# Tuning a nanobody against the ribonuclease P protein

Target, the ribonuclease P protein component of an Opitutae bacterium: MKHASPSLKLANQCFPQDSRLRKSYEFLAVRKNGRSLKTNLFWLQLMKDPESDWPAKIGIIASRRFGGAVARNRAKRRMREVFRRNKSLFPAGASMVVLPRRGMLKASFSSLENHFVDAVEKLSS

Starting nanobody (VHH): QVQLQESGGGSVQAGGSLTLSCAASGYTENILIMGWFRQAPGKENEGVAAIIVSSGSTTYADSVKGRFTISRDNAKDTVYLRMNSLKPEDTAIYYCASLNLDEEEEGLSSYWGQGTQVTVSS

Predicted complex (target, then binder):
Amino acid sequence: MKHASPSLKLANQCFPQDSRLRKSYEFLAVRKNGRSLKTNLFWLQLMKDPESDWPAKIGIIASRRFGGAVARNRAKRRMREVFRRNKSLFPAGASMVVLPRRGMLKASFSSLENHFVDAVEKLSS
Amino acid sequence: QVQLQESGGGSVQAGGSLTLSCAASGYTENILIMGWFRQAPGKENEGVAAIIVSSGSTTYADSVKGRFTISRDNAKDTVYLRMNSLKPEDTAIYYCASLNLDEEEEGLSSYWGQGTQVTVSS
Repeated sequence: MKHASPSLKLANQCFPQDSRLRKSYEFLAVRKNGRSLKTNLFWLQLMKDPESDWPAKIGIIASRRFGGAVARNRAKRRMREVFRRNKSLFPAGASMVVLPRRGMLKASFSSLENHFVDAVEKLSS
Repeated sequence: QVQLQESGGGSVQAGGSLTLSCAASGYTENILIMGWFRQAPGKENEGVAAIIVSSGSTTYADSVKGRFTISRDNAKDTVYLRMNSLKPEDTAIYYCASLNLDEEEEGLSSYWGQGTQVTVSS
């Protein structure tokens, strides 16, 4: 059984408000193309829309395999902080999906930040 | 691998209601997000609603807020889109989609259904 996915483009503009839940269906456009990287701290997937000039966006999906609600929420807060501090370094039009892994729980913030920025740079080249 | 099957599409008059269903089969334990997209004639594909499996959190496009409700039956790996107060502008092919952890590629994958037509006549 074969079916073709419809042509998919990034939906509506995101304004400067909490839009994390609205962005969740944008993650459904993520494709396997070899633009992912896995470390002990996280799994990262990066997709670029070459037609978009919009600032980079991030979604954080913490699975039950990662930990309980407290651990998942902490991971989300830490990743949002890393993203906020480095937003100007990320490519325009990028949508990033991060899956925290258990190594993140014990990582220092600077180690997490350095690993993340390095991973984005590798996936953007 | 996950397979998605939509059902529940059809024709209704403006102001009517429909409920779409999307049943997932295969390696469904790795599903992270499920949602609905739609494509009207001559328009780009747009997101409609999504639900995050782990938390149950939902999100909606502004154009459908207050009229559409996404829900999920964990026991059946099925999501639903209840569509009330339908307008002619809601006429589109509606696609179910999932975002999955793909253990073979150690990454994320998306899967799409074949689509189901919704037609809202004035």

The site combines helical target residues (including S24, Y25, F27, L28, R31, R64 and R65), strand residues (K38, W43, I61, L99) and loop residues (K23, S63, R101), mixing positive charges with hydrophobic surface.

All structures and binding effects here are computed, not measured. Numbering is sequential along each chain, with no antibody scheme. Each design is one substitution in the baseline, the best binder so far, which at first is the starting nanobody.

## Design 1: L99F

For the L99F variant, predicted affinity falls relative to the baseline. This puts an aromatic ring in place of a leucine in CDR3. Neither version settles into a reliable pose, so contacts cannot explain the drop. Leucine stays.

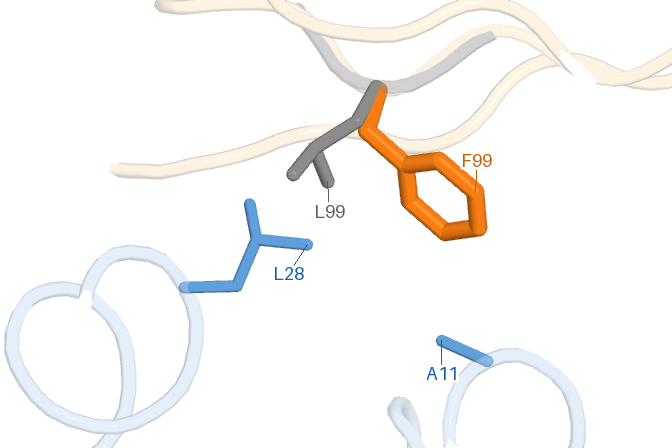
L99F near target A11 and L28, with the old binder laid onto the new pose, the old side chain gray, the new one orange and target residues blue. These views use one predicted model apiece and draw its polar contacts as dashes; only those that persist from model to model count as bonds in the text.

## Design 2: L99A

The modelled interaction between the target and the L99A variant suffers. Alanine removes most of the hydrophobic side chain, but the placement is still too uncertain to say what it would have touched. The baseline is unchanged.

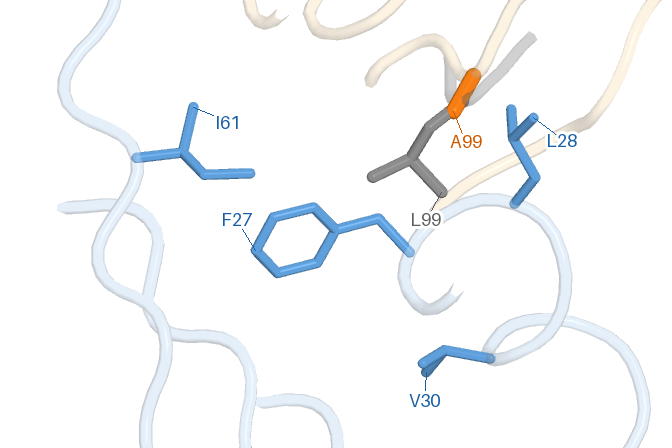
L99A with target F27, L28, V30 and I61.

## Design 3: N30G

Versus the baseline, N30G is predicted to bind about equally well. Glycine removes a polar side chain from CDR1 and allows more backbone freedom. The pose is unresolved either way, and the substitution is not kept.

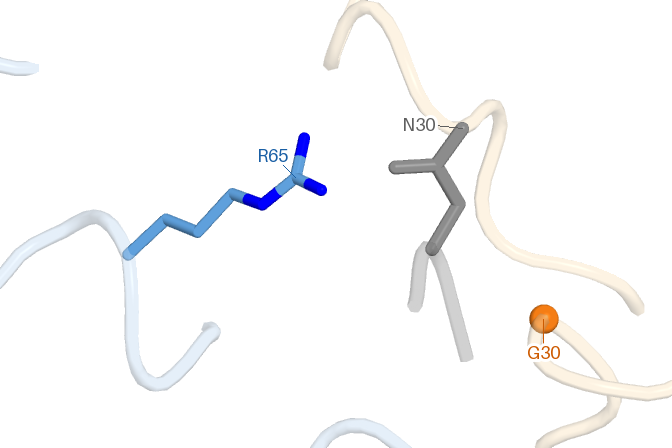
N30G with target R65.

## Design 4: G107T

With G107T, computed affinity rises. The binder now has a credible pose, with the new CDR3 threonine resting against target K38 and W43. Threonine offers packing surface that glycine lacks, and its branched side chain may also stiffen the loop. This becomes the baseline.

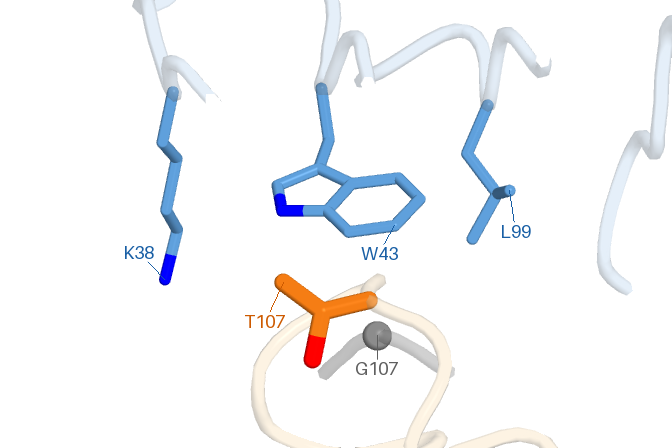
G107T with target K38, W43 and L99, the old binder laid onto the new pose.

## Design 5: E103D

The predicted interaction suffers with E103D. In the baseline, this CDR3 glutamate forms a salt bridge with target R64 and a backbone hydrogen bond to R65. With aspartate, the pose becomes uncertain again. The charge is the same, so the shorter reach is the likely problem. Glutamate stays.

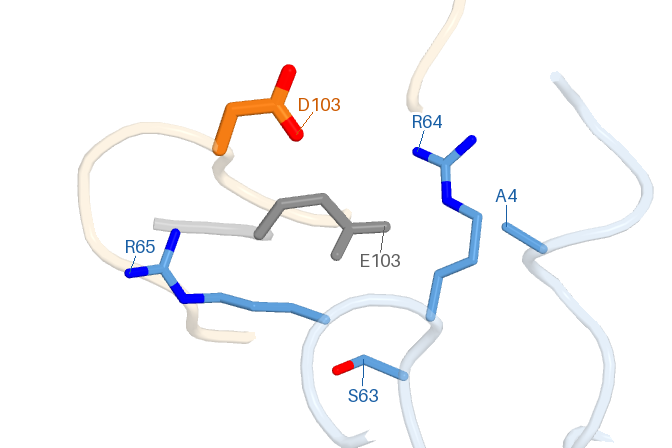
E103D laid onto the baseline pose, with target S63, R64 and R65.

## Design 6: L108F

L108F is expected to bind about as well as the baseline. The CDR3 leucine packs against target W43, I61 and L99, with a backbone hydrogen bond to R31. Phenylalanine keeps W43 and L99, adds Q45 and V97, and bonds through the backbone to Q45 instead.

The pose also shifts. Binder L32, I33 and S54 gain contacts with target L99, I61 and A62, respectively. Meanwhile binder L99 leaves target F27, binder L101 leaves target S63, and the salt bridge to R64 breaks. The gains and losses seem to cancel, and leucine is retained.

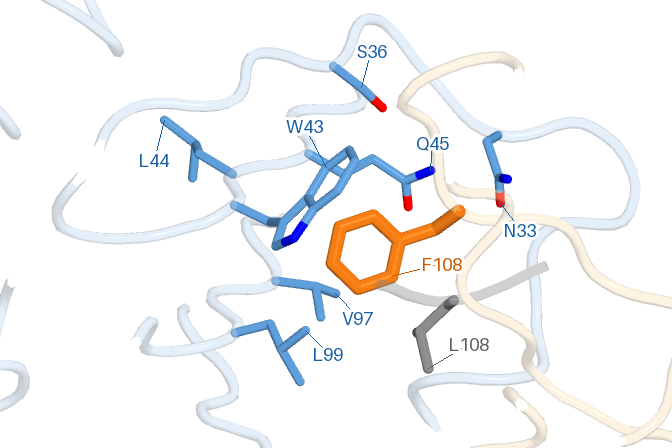
L108F with target W43, Q45, V97 and L99.

## Design 7: A97F

For A97F, predicted affinity drops below the baseline. This alanine at the start of CDR3 only grazes target L28, and with phenylalanine no dependable pose emerges. There is probably too little room for a ring, so a light contact need not mean a cavity to fill. Alanine stays.

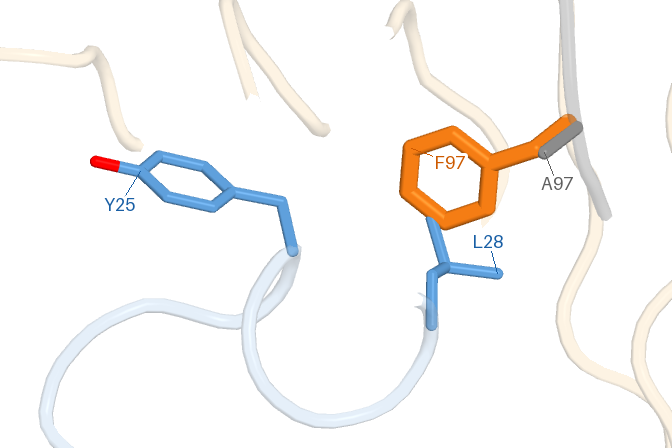
A97F laid onto the baseline pose, with target Y25 and L28.

## Design 8: L99V

The modelled interaction suffers badly with L99V. In this baseline, binder L99 lies against target F27, L28 and R31, whereas the shorter valine leaves the binder without a clear pose. Phenylalanine and alanine also did worse on the starting sequence, which suggests that leucine's particular length and shape matter. It is kept.

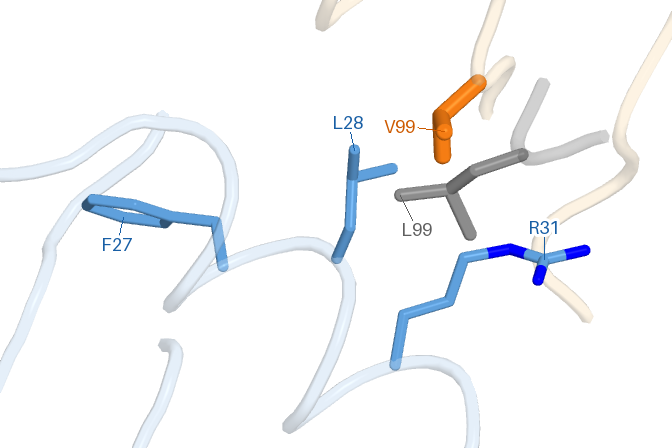
L99V with target F27, L28 and R31.

## Design 9: L32R

Versus the baseline, L32R is predicted to bind far better. Neither leucine nor arginine at this CDR1 position touches the target consistently, and the only change elsewhere is a lost backbone hydrogen bond from binder E105 to target K38. The contacts do not explain the gain, though an indirect effect on loop shape is possible. The new baseline is L32R+G107T.

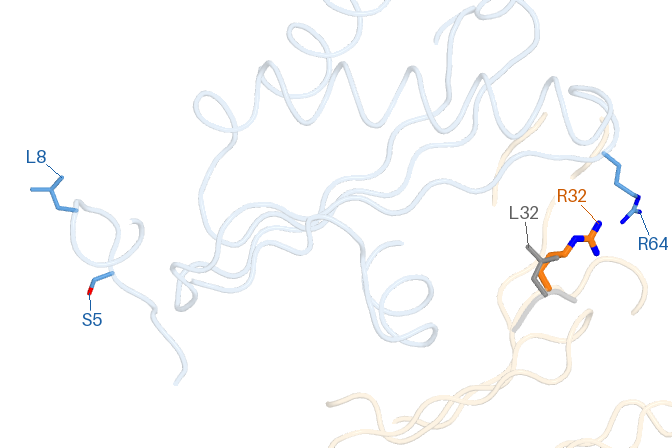
L32R with target S5, L8 and R64.

## Design 10: E103D

With E103D on this baseline, computed affinity again falls. Glutamate packs against target R64, forms a salt bridge with it, and hydrogen bonds to the backbone of R64 and R65. Aspartate keeps only the salt bridge. Both tests suggest that the extra methylene is needed to place the carboxylate well, and E103 remains.

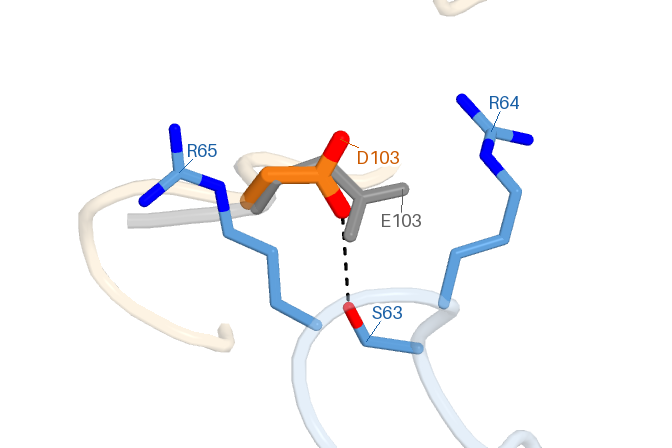
E103D with target S63, R64 and R65.

## Design 11: E105Q

The predicted interaction is essentially unaffected by E105Q. This CDR3 glutamate has a salt bridge to target K38 and a backbone hydrogen bond to R101. Glutamine replaces them with a hydrogen bond to K38. A neutral polar partner apparently serves this lysine about as well, and the baseline stands.

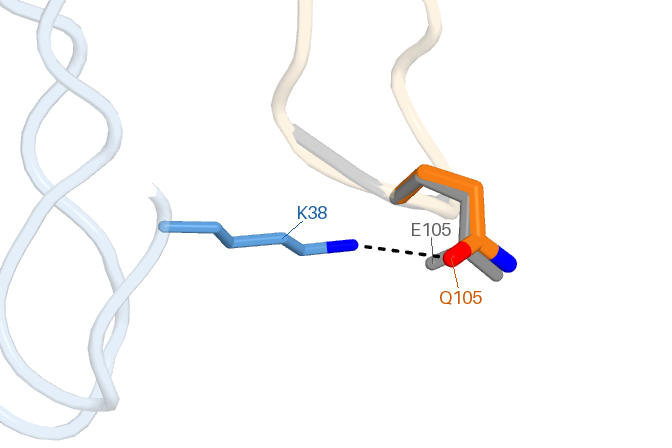
E105Q with target K38.

## Design 12: A50G

A50G is predicted to bind better than the baseline. The CDR2 alanine packs against target S24 and Y25, while glycine makes a backbone hydrogen bond to S24. Binder A61, in the framework, gains another to target Y25. Removing the methyl group probably lets this face sit closer to the helix. The baseline becomes L32R+A50G+G107T.

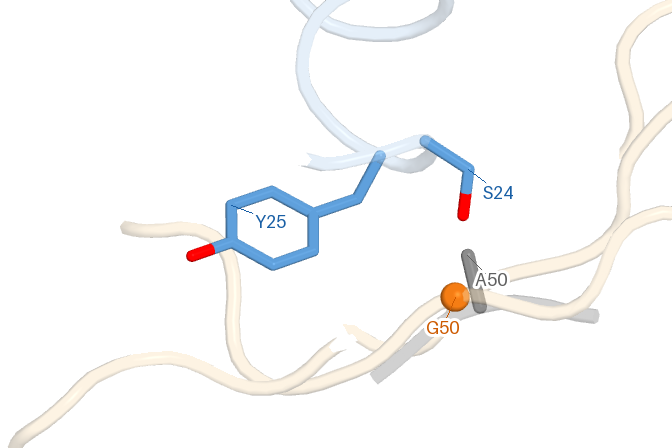
A50G with target S24 and Y25.

## Design 13: E104D

For E104D, predicted affinity stays about level. The shorter CDR3 acid exchanges a salt bridge with target R65 for a backbone hydrogen bond to it. Binder I51, L101 and E105 gain contacts with target S24, L99 and S63, respectively. However, binder E103 loses its hydrogen bonds to the target backbone, and binder L108 leaves target I61. This looks like an even trade, and it is not carried forward.

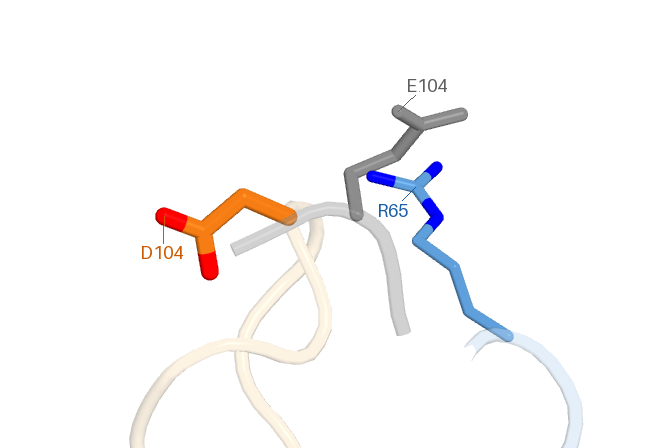
E104D with target R65.

## Design 14: S109G

The modelled interaction is largely unaffected by S109G. Serine and glycine alike only brush target R31, so this CDR3 side chain seems to contribute little. Binder L101 gains packing against target L99 and binder E105 a backbone hydrogen bond to target R101, while binder E104 loses its salt bridge to target R65. Serine stays.

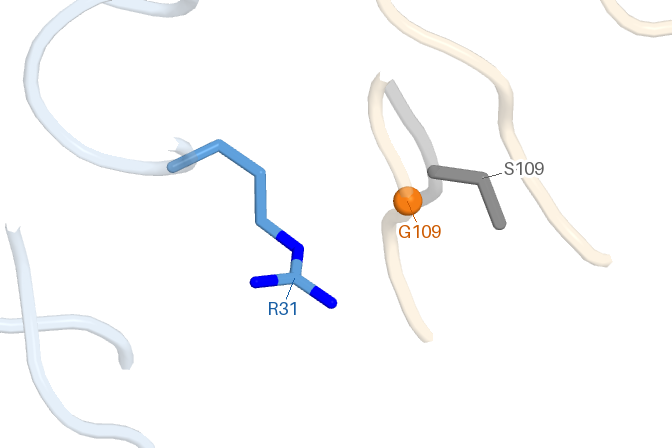
S109G with target R31.

## Design 15: S110F

Versus the baseline, S110F is predicted to bind far worse. The CDR3 serine sits against target R31, and phenylalanine extends that contact to W43 and Q45. Binder L99 gains target I61, and binder E105 gains a backbone hydrogen bond to target R101.

But binder L99 also loses target L28 and R31, binder L108 loses its backbone hydrogen bond to R31, and binder R32 comes close to the like-charged target R64. The ring appears to gain its contacts by displacing more valuable ones. Serine is retained.

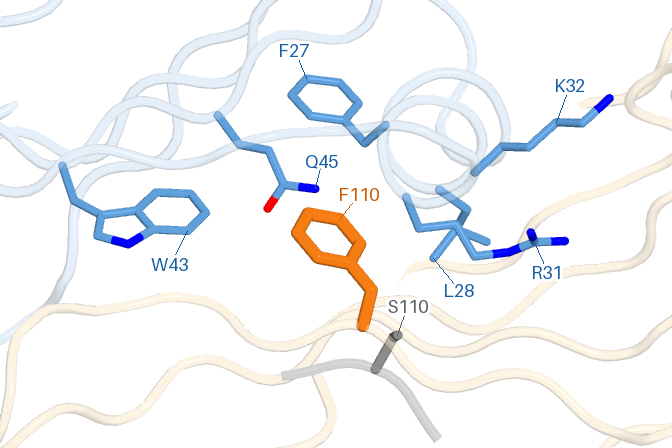
S110F with target F27, L28, R31, K32, W43 and Q45.

## What this target wants

The best design is L32R+A50G+G107T. It has a confidently modelled interface and is predicted to bind far better than the starting nanobody.

Final sequence: QVQLQESGGGSVQAGGSLTLSCAASGYTENIRIMGWFRQAPGKENEGVAGIIVSSGSTTYADSVKGRFTISRDNAKDTVYLRMNSLKPEDTAIYYCASLNLDEEEETLSSYWGQGTQVTVSS

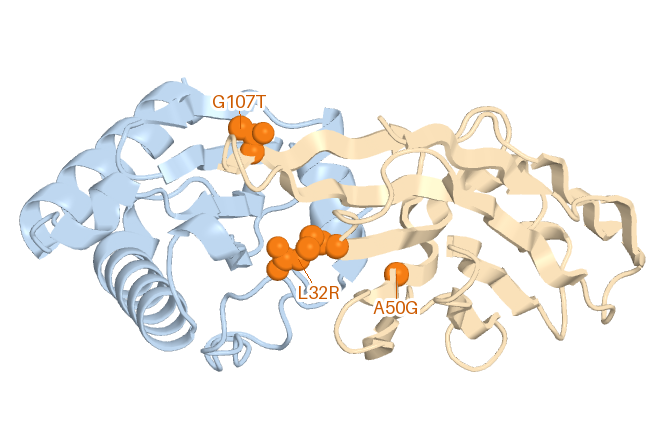
The final complex, with the target pale blue, the binder pale orange and side chains that differ from the start as orange spheres.

The predictions favor a CDR3 that combines fitted packing with acidic side chains. Binder L99 covers target L28 and R31, T107 rests on target W43, and L108 meets target W43, I61 and L99. Binder E103, E104 and E106 pair with target R64, R65 and R101, respectively. Leucine at 99 and glutamate at 103 beat every replacement tried, while positions 104, 105, 108 and 109 each tolerate the one alternative tested.

Outside CDR3, the models favor glycine at 50, which bonds to target S24, and arginine at 32, for reasons that remain unclear. Binder I33, F37, I52 and W112 pack along the target's helical stretch from S24 to K32, while binder T59, Y60, A61 and D62 make polar contacts with target K23 to Y25. These eight positions were not varied, so their importance is inferred from contacts alone.

The predictions argue against shortening E103, resizing binder L99, or putting a bulky ring in place of the small residues at 97 and 110.